Shaping a nanobody against a THUMP domain-containing protein

A binder at this site must cover greasy side chains while accommodating the charges beside them. The target, a THUMP domain-containing protein from Heimdallarchaeum, presents helical leucines and an arginine among acidic residues and loops with exposed backbone. Burying hydrocarbon is generally favorable, but burying a polar group without a partner is costly. All structures and binding effects described here come from computation rather than experiment.

The target sequence is: MNEKNGLVISSARNFERSASSEVYYALTELLGYDDVTVYPVKKISGLSLAFFEQDSVTTLELLTRLVESDPSIFRFCLKLVPFQYEMSSSLDNFEQIGSLLSSKISSEHSWKILLRRRHTQLDRKSIISSIALKIANGKVDLENPDLIIIVEVIGQWSYVGLSPFSELSLSQYVHEQEFDDFSF

The starting nanobody is: QVQLQESGGGLVQAGGSLRLSCAASGRTYGLSAMGWFRKAPGKEREFVAAINLKDGTTYYADSVKGRFAFSRDNAKNTVYLQMNSLKPEDTAVYYCVAAVNPKHILTGRDVLAYWGQGTQVTVSS

The predicted pose of the binder on its target:
């Protein structure tokens, strides 16, 4: 289990490179980040990953501000999800991240787990239980949590984040940009 | 995500001194720069001073060099601006600013910086 700030990037099938390039440009040229890596996930359509040193939640907040001031920045990227940890996909590692996150959750906060799984045989209930049973603080609130434990299982690798929000959704901007190109 | 609270403004006679404080709270561990801008009536907001939190390098506008100085708390989430030899021309609302990249402050890209509410400094003759 390694601390690694990054984003899970969603796009339409066959637009992974385009979405990766957009995110790379935004992180390096618009945010001024150094040492940024962005690439499509091998053999999984519609997914790419970004890695950088800066806090991923703060980064996504800044990207939100950029999009609000210039909606044309993203034409192919549909969604960005923040994470702060990378680990191999195992129940033992999910228990370890649960213990680590327990120390970061205040007794006065509510939380939920948001799990997305791709290309894995690991059982959904087993993943959630491995994390949730280690969290000693706060209260579960599935409707209005203060914090979201984001879990993205992608084959043999998993990406986990603690965040006040689950994602930046960009689908409204992609639709607007493509509207004039469709005869409909 | 980052909140900035200024304090230390007020009324002072020309030649006097004030010390401004800015405390950052929230997700501050990604911040790499803090600084100050000021806005006087009828003028555009102008850069006053900045500090690179990683290496301690300070930057000052020519109009304040030698009179204003940064310092910071050991806690690293609070910076101070010591303002000496104040002039009536220093009268303005002073805004604390913070960013994850010093360029966001130094190049004036407002949308990428976090801003405080401002504190009034008034220098009377």
């Amino acid at each position: 289990m390694n601390e690694k700030n990054g984003l899970v990037i969603s796009s339409a099938r066959n637009f992974e490179r385009s979405a990766s390039s957009e995110v790379y440009y935004a992180l390096t040229e618009l945010l001024g980040y150094d040492d940024v890596t962005v690439y499509p996930v091998k053999k999984i359509s519609g997914l790419s990953l970004a890695f950088f040193e800066q806090d991923s939640v703060t980064t996504l907040e800044l990207l939100t501000r950029l999009v609000e001031s210039d909606p044309s920045i993203f034409r192919f990227c549909l969604k960005l999800v923040p994470f702060q940890y990378e680990m191999s996909s195992s129940l033992d590692n999910f228990e370890q991240i649960g213990s680590l996150l327990s120390s970061k959750i205040s007794s006065e906060h509510s939380w939920k787990i948001l799990l997305r799984r791709r290309h894995t045989q690991l059982d959904r209930k087993s993943i959630i239980s491995s994390i949730a049973l280690k969290i000693a603080n706060g209260k579960v609130d599935l409707e209005n949590p203060d914090l979201i434990i984001i879990v993205e299982v992608i084959g043999q690798w998993s990406y986990v984040g603690l965040s006040p929000f689950s994602e930046l959704s960009l689908s409204q901007y992609v639709h607007e940009q493509e509207f004039d190109d469709f005869s409909f | 995500q980052v909140q900035l609270q200024e304090s230390g403004g007020g009324l002072v006679q020309a030649g006097g001194s004030l010390r401004l404080s800015c405390a950052a709270s929230g997700r501050t561990y990604g911040l790499s720069a803090m600084g100050w801008f000021r806005k006087a009536p009828g003028k555009e907001r102008e850069f006053v001073a900045a500090i690179n939190l990683k290496d301690g390098t300070t930057y000052y506008a020519d109009s304040v060099k030698g009179r204003f100085a940064f310092s910071r708390d050991n806690a690293k989430n609070t910076v101070y601006l010591q303002m000496n030899s104040l002039k009536p021309e220093d009268t303005a609302v002073y805004y604390c600013v913070a960013a994850v990249n010093p360029k966001h402050i130094l190049t004036g890209r407002d949308v990428l910086a976090y801003w405080g509410q401002g504190t009034q400094v008034t220098v009377s003759s």

Numbering runs sequentially along each chain and follows no antibody scheme. Initially, the binder's CDR1 loop meets target Asp55, while its CDR3 lies across target Leu31, Leu62 and Arg65. Each step alters the parent sequence, meaning the best binder so far.

The first step changes Arg27 to Phe in CDR1, and the variant ranks lower. Arginine forms a salt bridge with target Asp55 and rests against Val57. The variant cannot be placed reliably, perhaps because a neutral ring cannot replace the charge pairing. Arg27 stays.

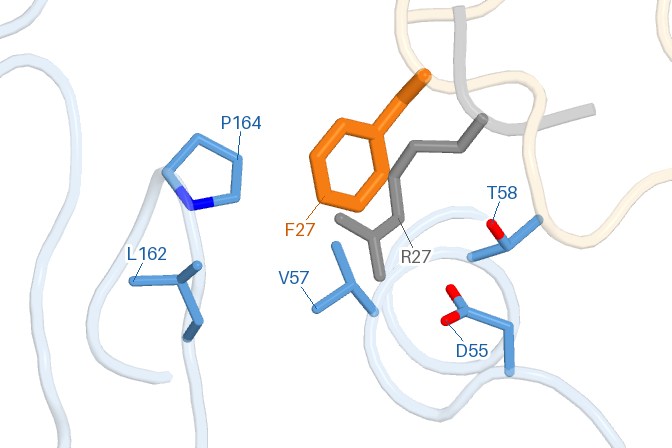
Arg27 to Phe near target Asp55 and Val57, with the old side chain gray, the new one orange and target residues blue. The close-ups each come from a single predicted structure, whose polar contacts are dashed; the text goes by what most predictions agree on, which may be fewer bonds.

Changing Leu112 to Arg in CDR3 gives a poorer predicted binder. Leucine nestles among target Leu31, Leu62 and Leu66, whereas the variant has no dependable bound model. A charge probably suits this hydrocarbon patch badly, and leucine is retained.

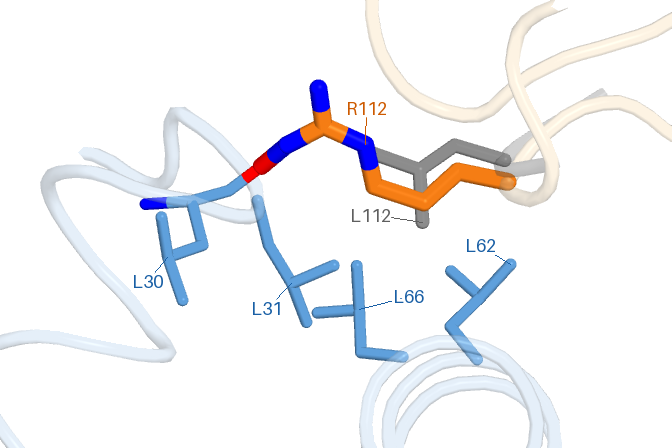
Leu112 to Arg beside target Leu30, Leu31, Leu62 and Leu66.

With Tyr114 to Lys, also in CDR3, predicted binding is weaker. Tyrosine hydrogen bonds to target Glu61 and lies against Leu62 and Arg65. Lysine could in principle pair with the glutamate, but its variant finds no convincing placement, suggesting that the ring's broad surface matters more. The parent sequence is unchanged.

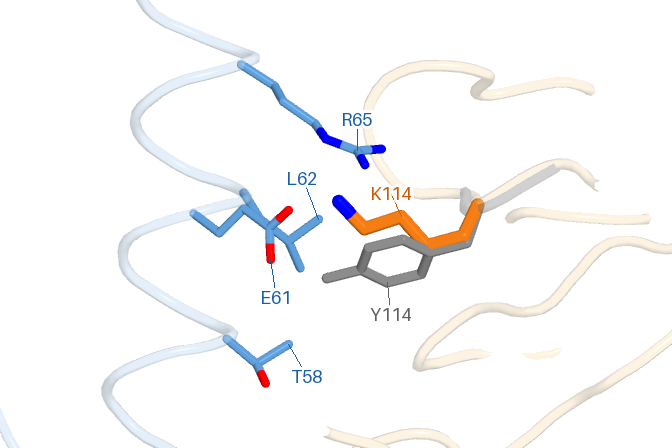
Tyr114 to Lys near target Glu61, Leu62 and Arg65, with the variant overlaid on the earlier pose.

Val111 to Ile, in CDR3, is expected to make a stronger binder. Both residues lean on target Arg65 and hydrogen bond to it through their backbone. Elsewhere, binder Gln1 loses its bond to target Glu61, and binder Tyr29 its packing against Asp55. These contacts do not explain the gain, though the extra carbon may cover the arginine's aliphatic stem better. Ile111 enters the parent sequence.

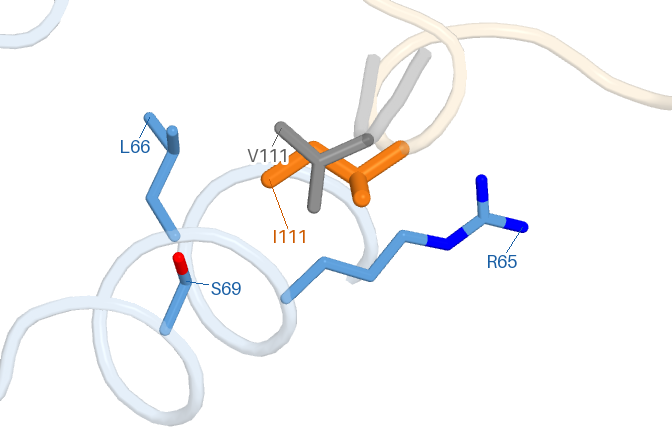
Val111 to Ile beside target Arg65, Leu66 and Ser69.

The next step combines Asn101 to Arg with Tyr114 to Ser, and ranks far lower. In the parent sequence, CDR3's Asn101 hydrogen bonds to the backbone of target Leu31 and Gly32, while Tyr114 contacts Thr58 and Glu61. The variant's position is uncertain. Arginine may be too long for the backbone site, or serine too small to replace a ring; neither is kept.

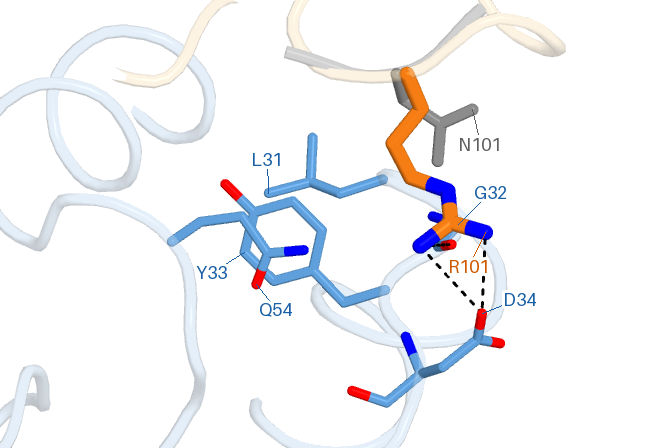
Asn101 to Arg near target Leu31, Gly32 and Tyr33.

Together, Arg27 to Asp, Ile111 to Arg and Tyr114 to Leu yield a much poorer predicted binder. No reliable complex emerges. The changes could set like charges against target Asp55 and Arg65, and they remove the ring beside Glu61. Their effects cannot be separated, and all are discarded.

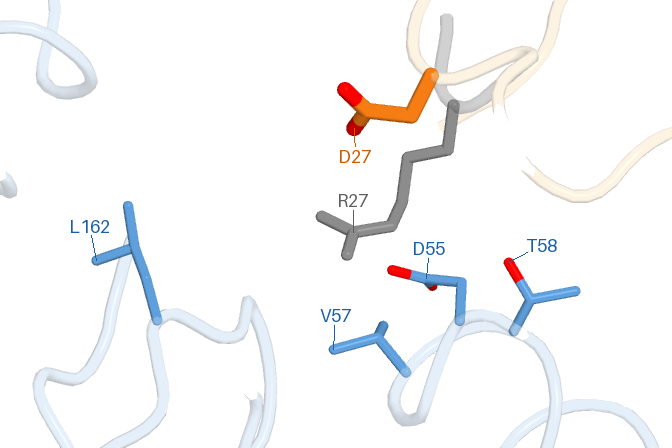
Arg27 to Asp near target Asp55 and Val57, with the variant overlaid on the earlier pose.

After Ile111 to Gly alone, predicted binding is far weaker, with no settled bound geometry. Glycine retains the backbone that bonds to target Arg65, but offers no side chain to cover it and makes loops more flexible. Either effect could contribute, and isoleucine remains.

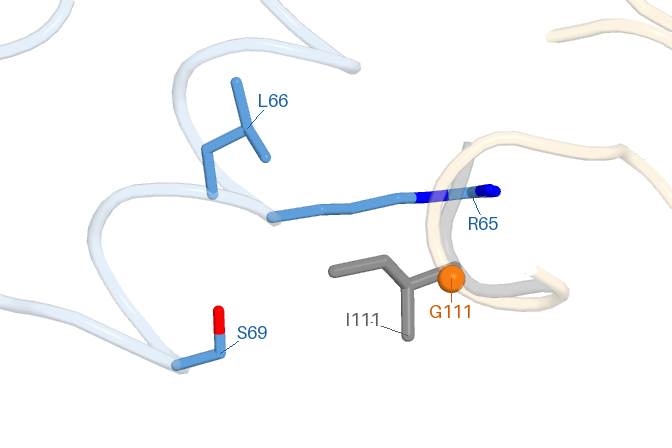
Ile111 to Gly beside target Arg65, Leu66 and Ser69.

A variant carrying Arg27 to Met, Asn101 to Thr and Leu112 to Pro is expected to be a much weaker binder. Its placement is again unresolved. Methionine cannot form the salt bridge to target Asp55, threonine may fall short of the Gly32 backbone, and proline may distort the loop over the target's leucines. No single cause is established, and the parent sequence stands.

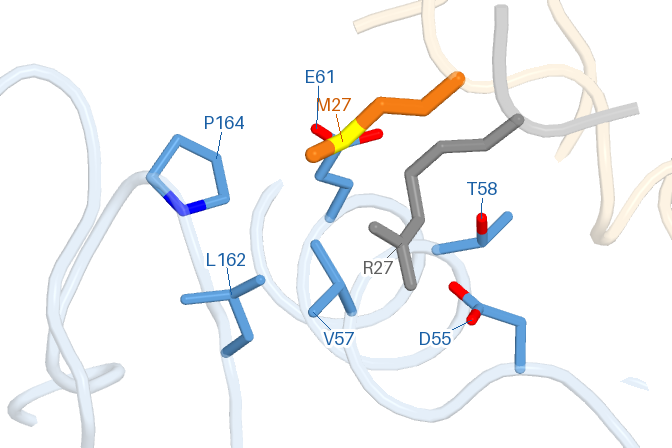
Arg27 to Met near target Asp55, Val57 and Thr58.

Tyr29 to Phe in CDR1, joined by Val100 to Phe and Pro102 to Ile in CDR3, ranks far higher. Tyr29 has no persistent contact in the parent sequence, whereas Phe29 lies against target Glu53 and Gln54 and makes a backbone-to-backbone hydrogen bond with Asp55. Val100 only grazes target Tyr33, Thr58 and Leu62; Phe100 fits against these and Gln54, plausibly filling vacant space. Neither residue at 102 engages the target consistently. Binder Gln1 regains its bond to target Glu61, while Asn101 loses its bond to Leu31. The credit belongs to the combination, which is carried forward.

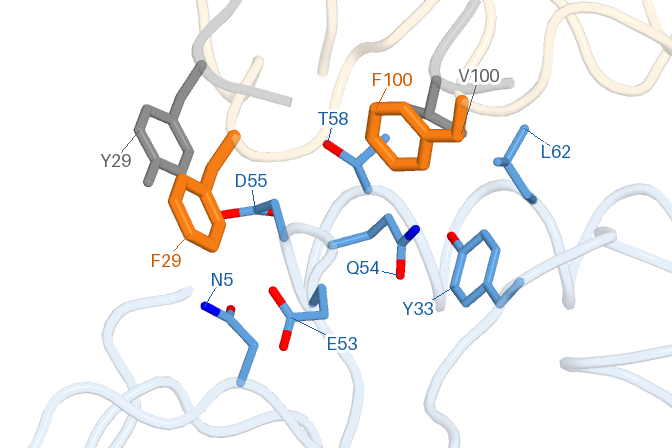
Val100 to Phe and Tyr29 to Phe among target Tyr33, Glu53, Gln54, Asp55, Thr58 and Leu62.

Pairing Arg109 to Gln with Tyr114 to Phe, both in CDR3, produces a better predicted binder. Arg109 brushes target Leu66, and glutamine makes no lasting contact. Phe114 gives up target Glu61 but still covers Thr58, Leu62 and Arg65, while binder Phe29 adds packing against Asp55. The hydrogen bond from 114 thus seems dispensable, although either change could supply the gain. Both are adopted.

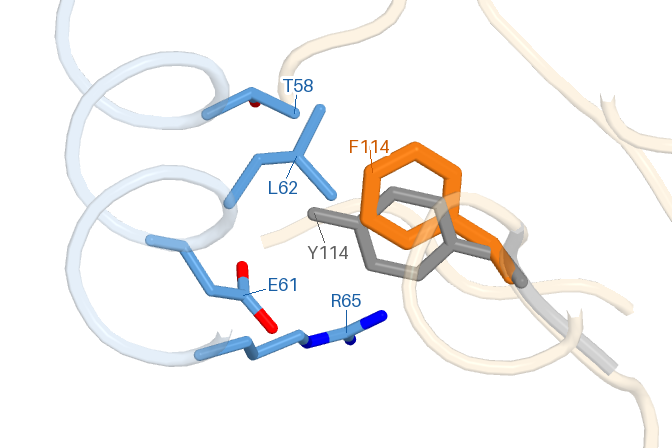
Tyr114 to Phe beside target Thr58, Glu61, Leu62 and Arg65.

Leu112 to Phe leaves predicted binding about the same. In this parent sequence leucine rests against target Leu66, and phenylalanine also reaches Leu30 and Leu31. The patch apparently accepts either hydrophobic residue without rewarding the wider contact, so Leu112 stays.

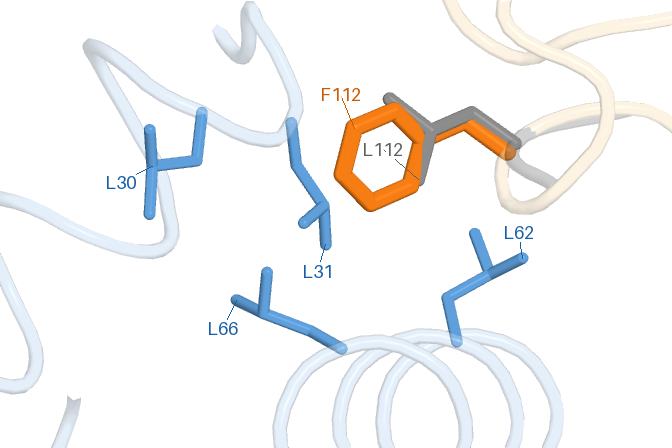
Leu112 to Phe among target Leu30, Leu31, Leu62 and Leu66.

With Gln109 to Asp, the design is expected to be a stronger binder. Neither residue holds a contact with the target. Elsewhere, Lys54 in the binder's CDR2 gains a salt bridge to target Asp34, binder Asn101 settles against Gly32, and binder Lys103 bonds to the Glu29 backbone. The benefit may therefore be indirect, through loop shape or charge balance. Asp109 joins the parent sequence.

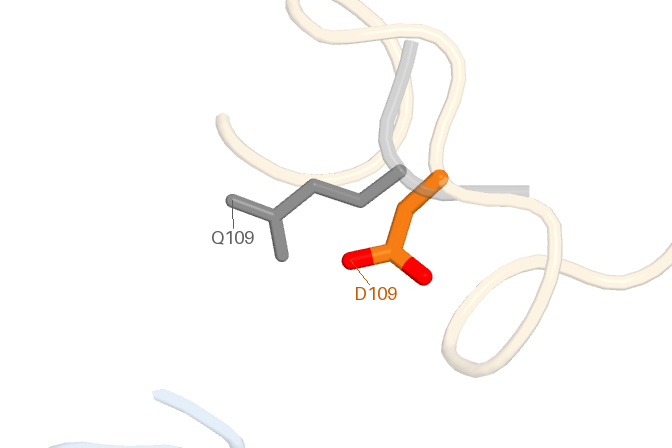
Gln109 to Asp, with no target residue near enough to be drawn.

Making Phe29 to Tyr and Phe114 to Tyr together gives a design that ranks about level. The rings keep their contacts, and the tyrosines add hydrogen bonds to target Glu53 and Glu61, respectively. Such bonds may merely repay the cost of stripping water from the polar groups. The phenylalanines are retained.

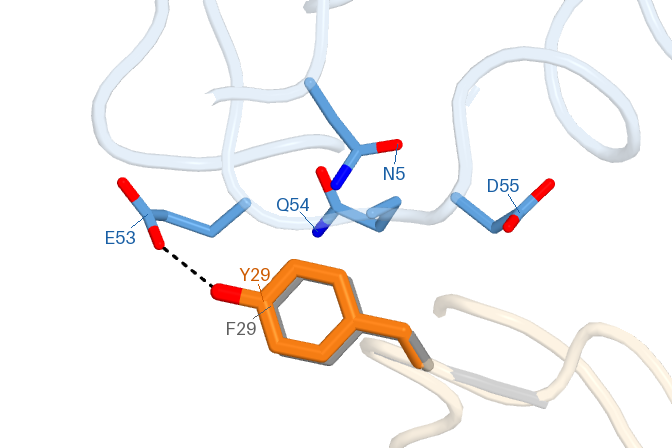
Phe29 to Tyr beside target Asn5, Glu53, Gln54 and Asp55.

Phe100 to Asp makes a far poorer predicted binder. The ring's contacts with target Tyr33, Gln54, Thr58 and Leu62 give way to an ill-defined complex. A short carboxylate probably neither fills this space nor tolerates burial there, and Phe100 is kept.

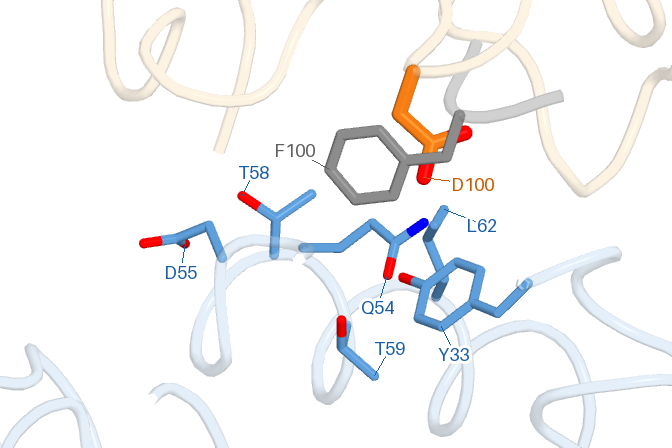
Phe100 to Asp among target Tyr33, Gln54, Thr58 and Leu62.

When Phe100 to Val, Asn101 to Gly and Phe114 to Tyr are combined, predicted binding is much weaker. Valine still touches target Tyr33 and Leu62 but not Gln54 or Thr58, glycine loses the hold on Gly32, and tyrosine adds a bond to Glu61. Binder Phe29 and His104 also lose bonds to the backbone of target Asp55 and Leu30, respectively. Since Tyr114 is tolerated earlier, positions 100 and 101 are the likelier causes, though neither is isolated. The changes are dropped.

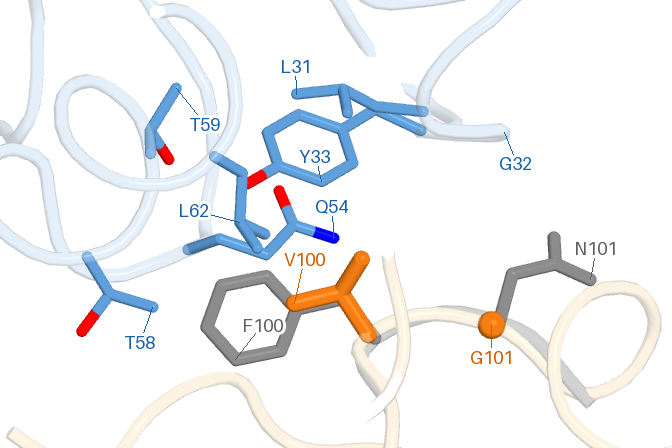
Phe100 to Val and Asn101 to Gly near target Gly32, Tyr33, Thr58 and Leu62.

The best design overall carries Phe29, Phe100, Ile102, Asp109, Ile111 and Phe114. It ranks far higher than the starting nanobody, and its interface is predicted with confidence.

Its sequence is: QVQLQESGGGLVQAGGSLRLSCAASGRTFGLSAMGWFRKAPGKEREFVAAINLKDGTTYYADSVKGRFAFSRDNAKNTVYLQMNSLKPEDTAVYYCVAAFNIKHILTGDDILAFWGQGTQVTVSS

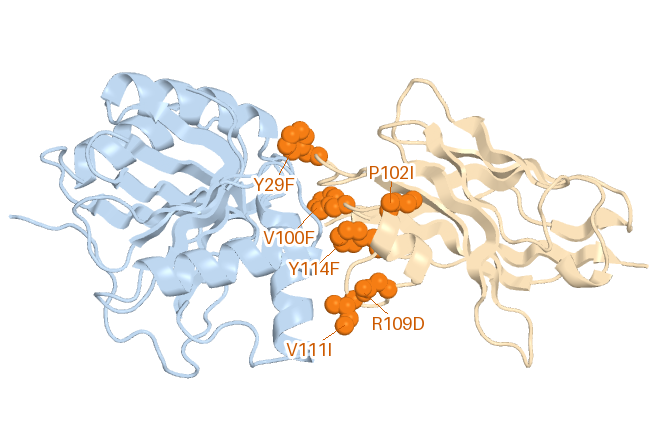
The final complex, with the target pale blue, the binder pale orange and side chains differing from the start as orange spheres.

Against this target, the predictions favor a hydrophobic CDR3 core with polar anchors around it. The core has phenylalanine at binder position 100 between target Tyr33 and Leu62, isoleucine at 111 against Arg65, leucine or phenylalanine at 112 on the leucine patch, and an aromatic ring at 114 over Thr58, Leu62 and Arg65. Around it, binder Arg27 pairs with target Asp55, a ring at 29 lies along Glu53 and Gln54, and binder Asn101 and His104 bond to the target backbone from Leu30 to Gly32. Aspartate is preferred over glutamine at 109, despite lacking a direct contact. The predictions disfavor charged residues in the core, glycine at 111 and loss of Arg27, and they show no clear reward for extra bulk at 112 or added hydroxyls at 29 and 114.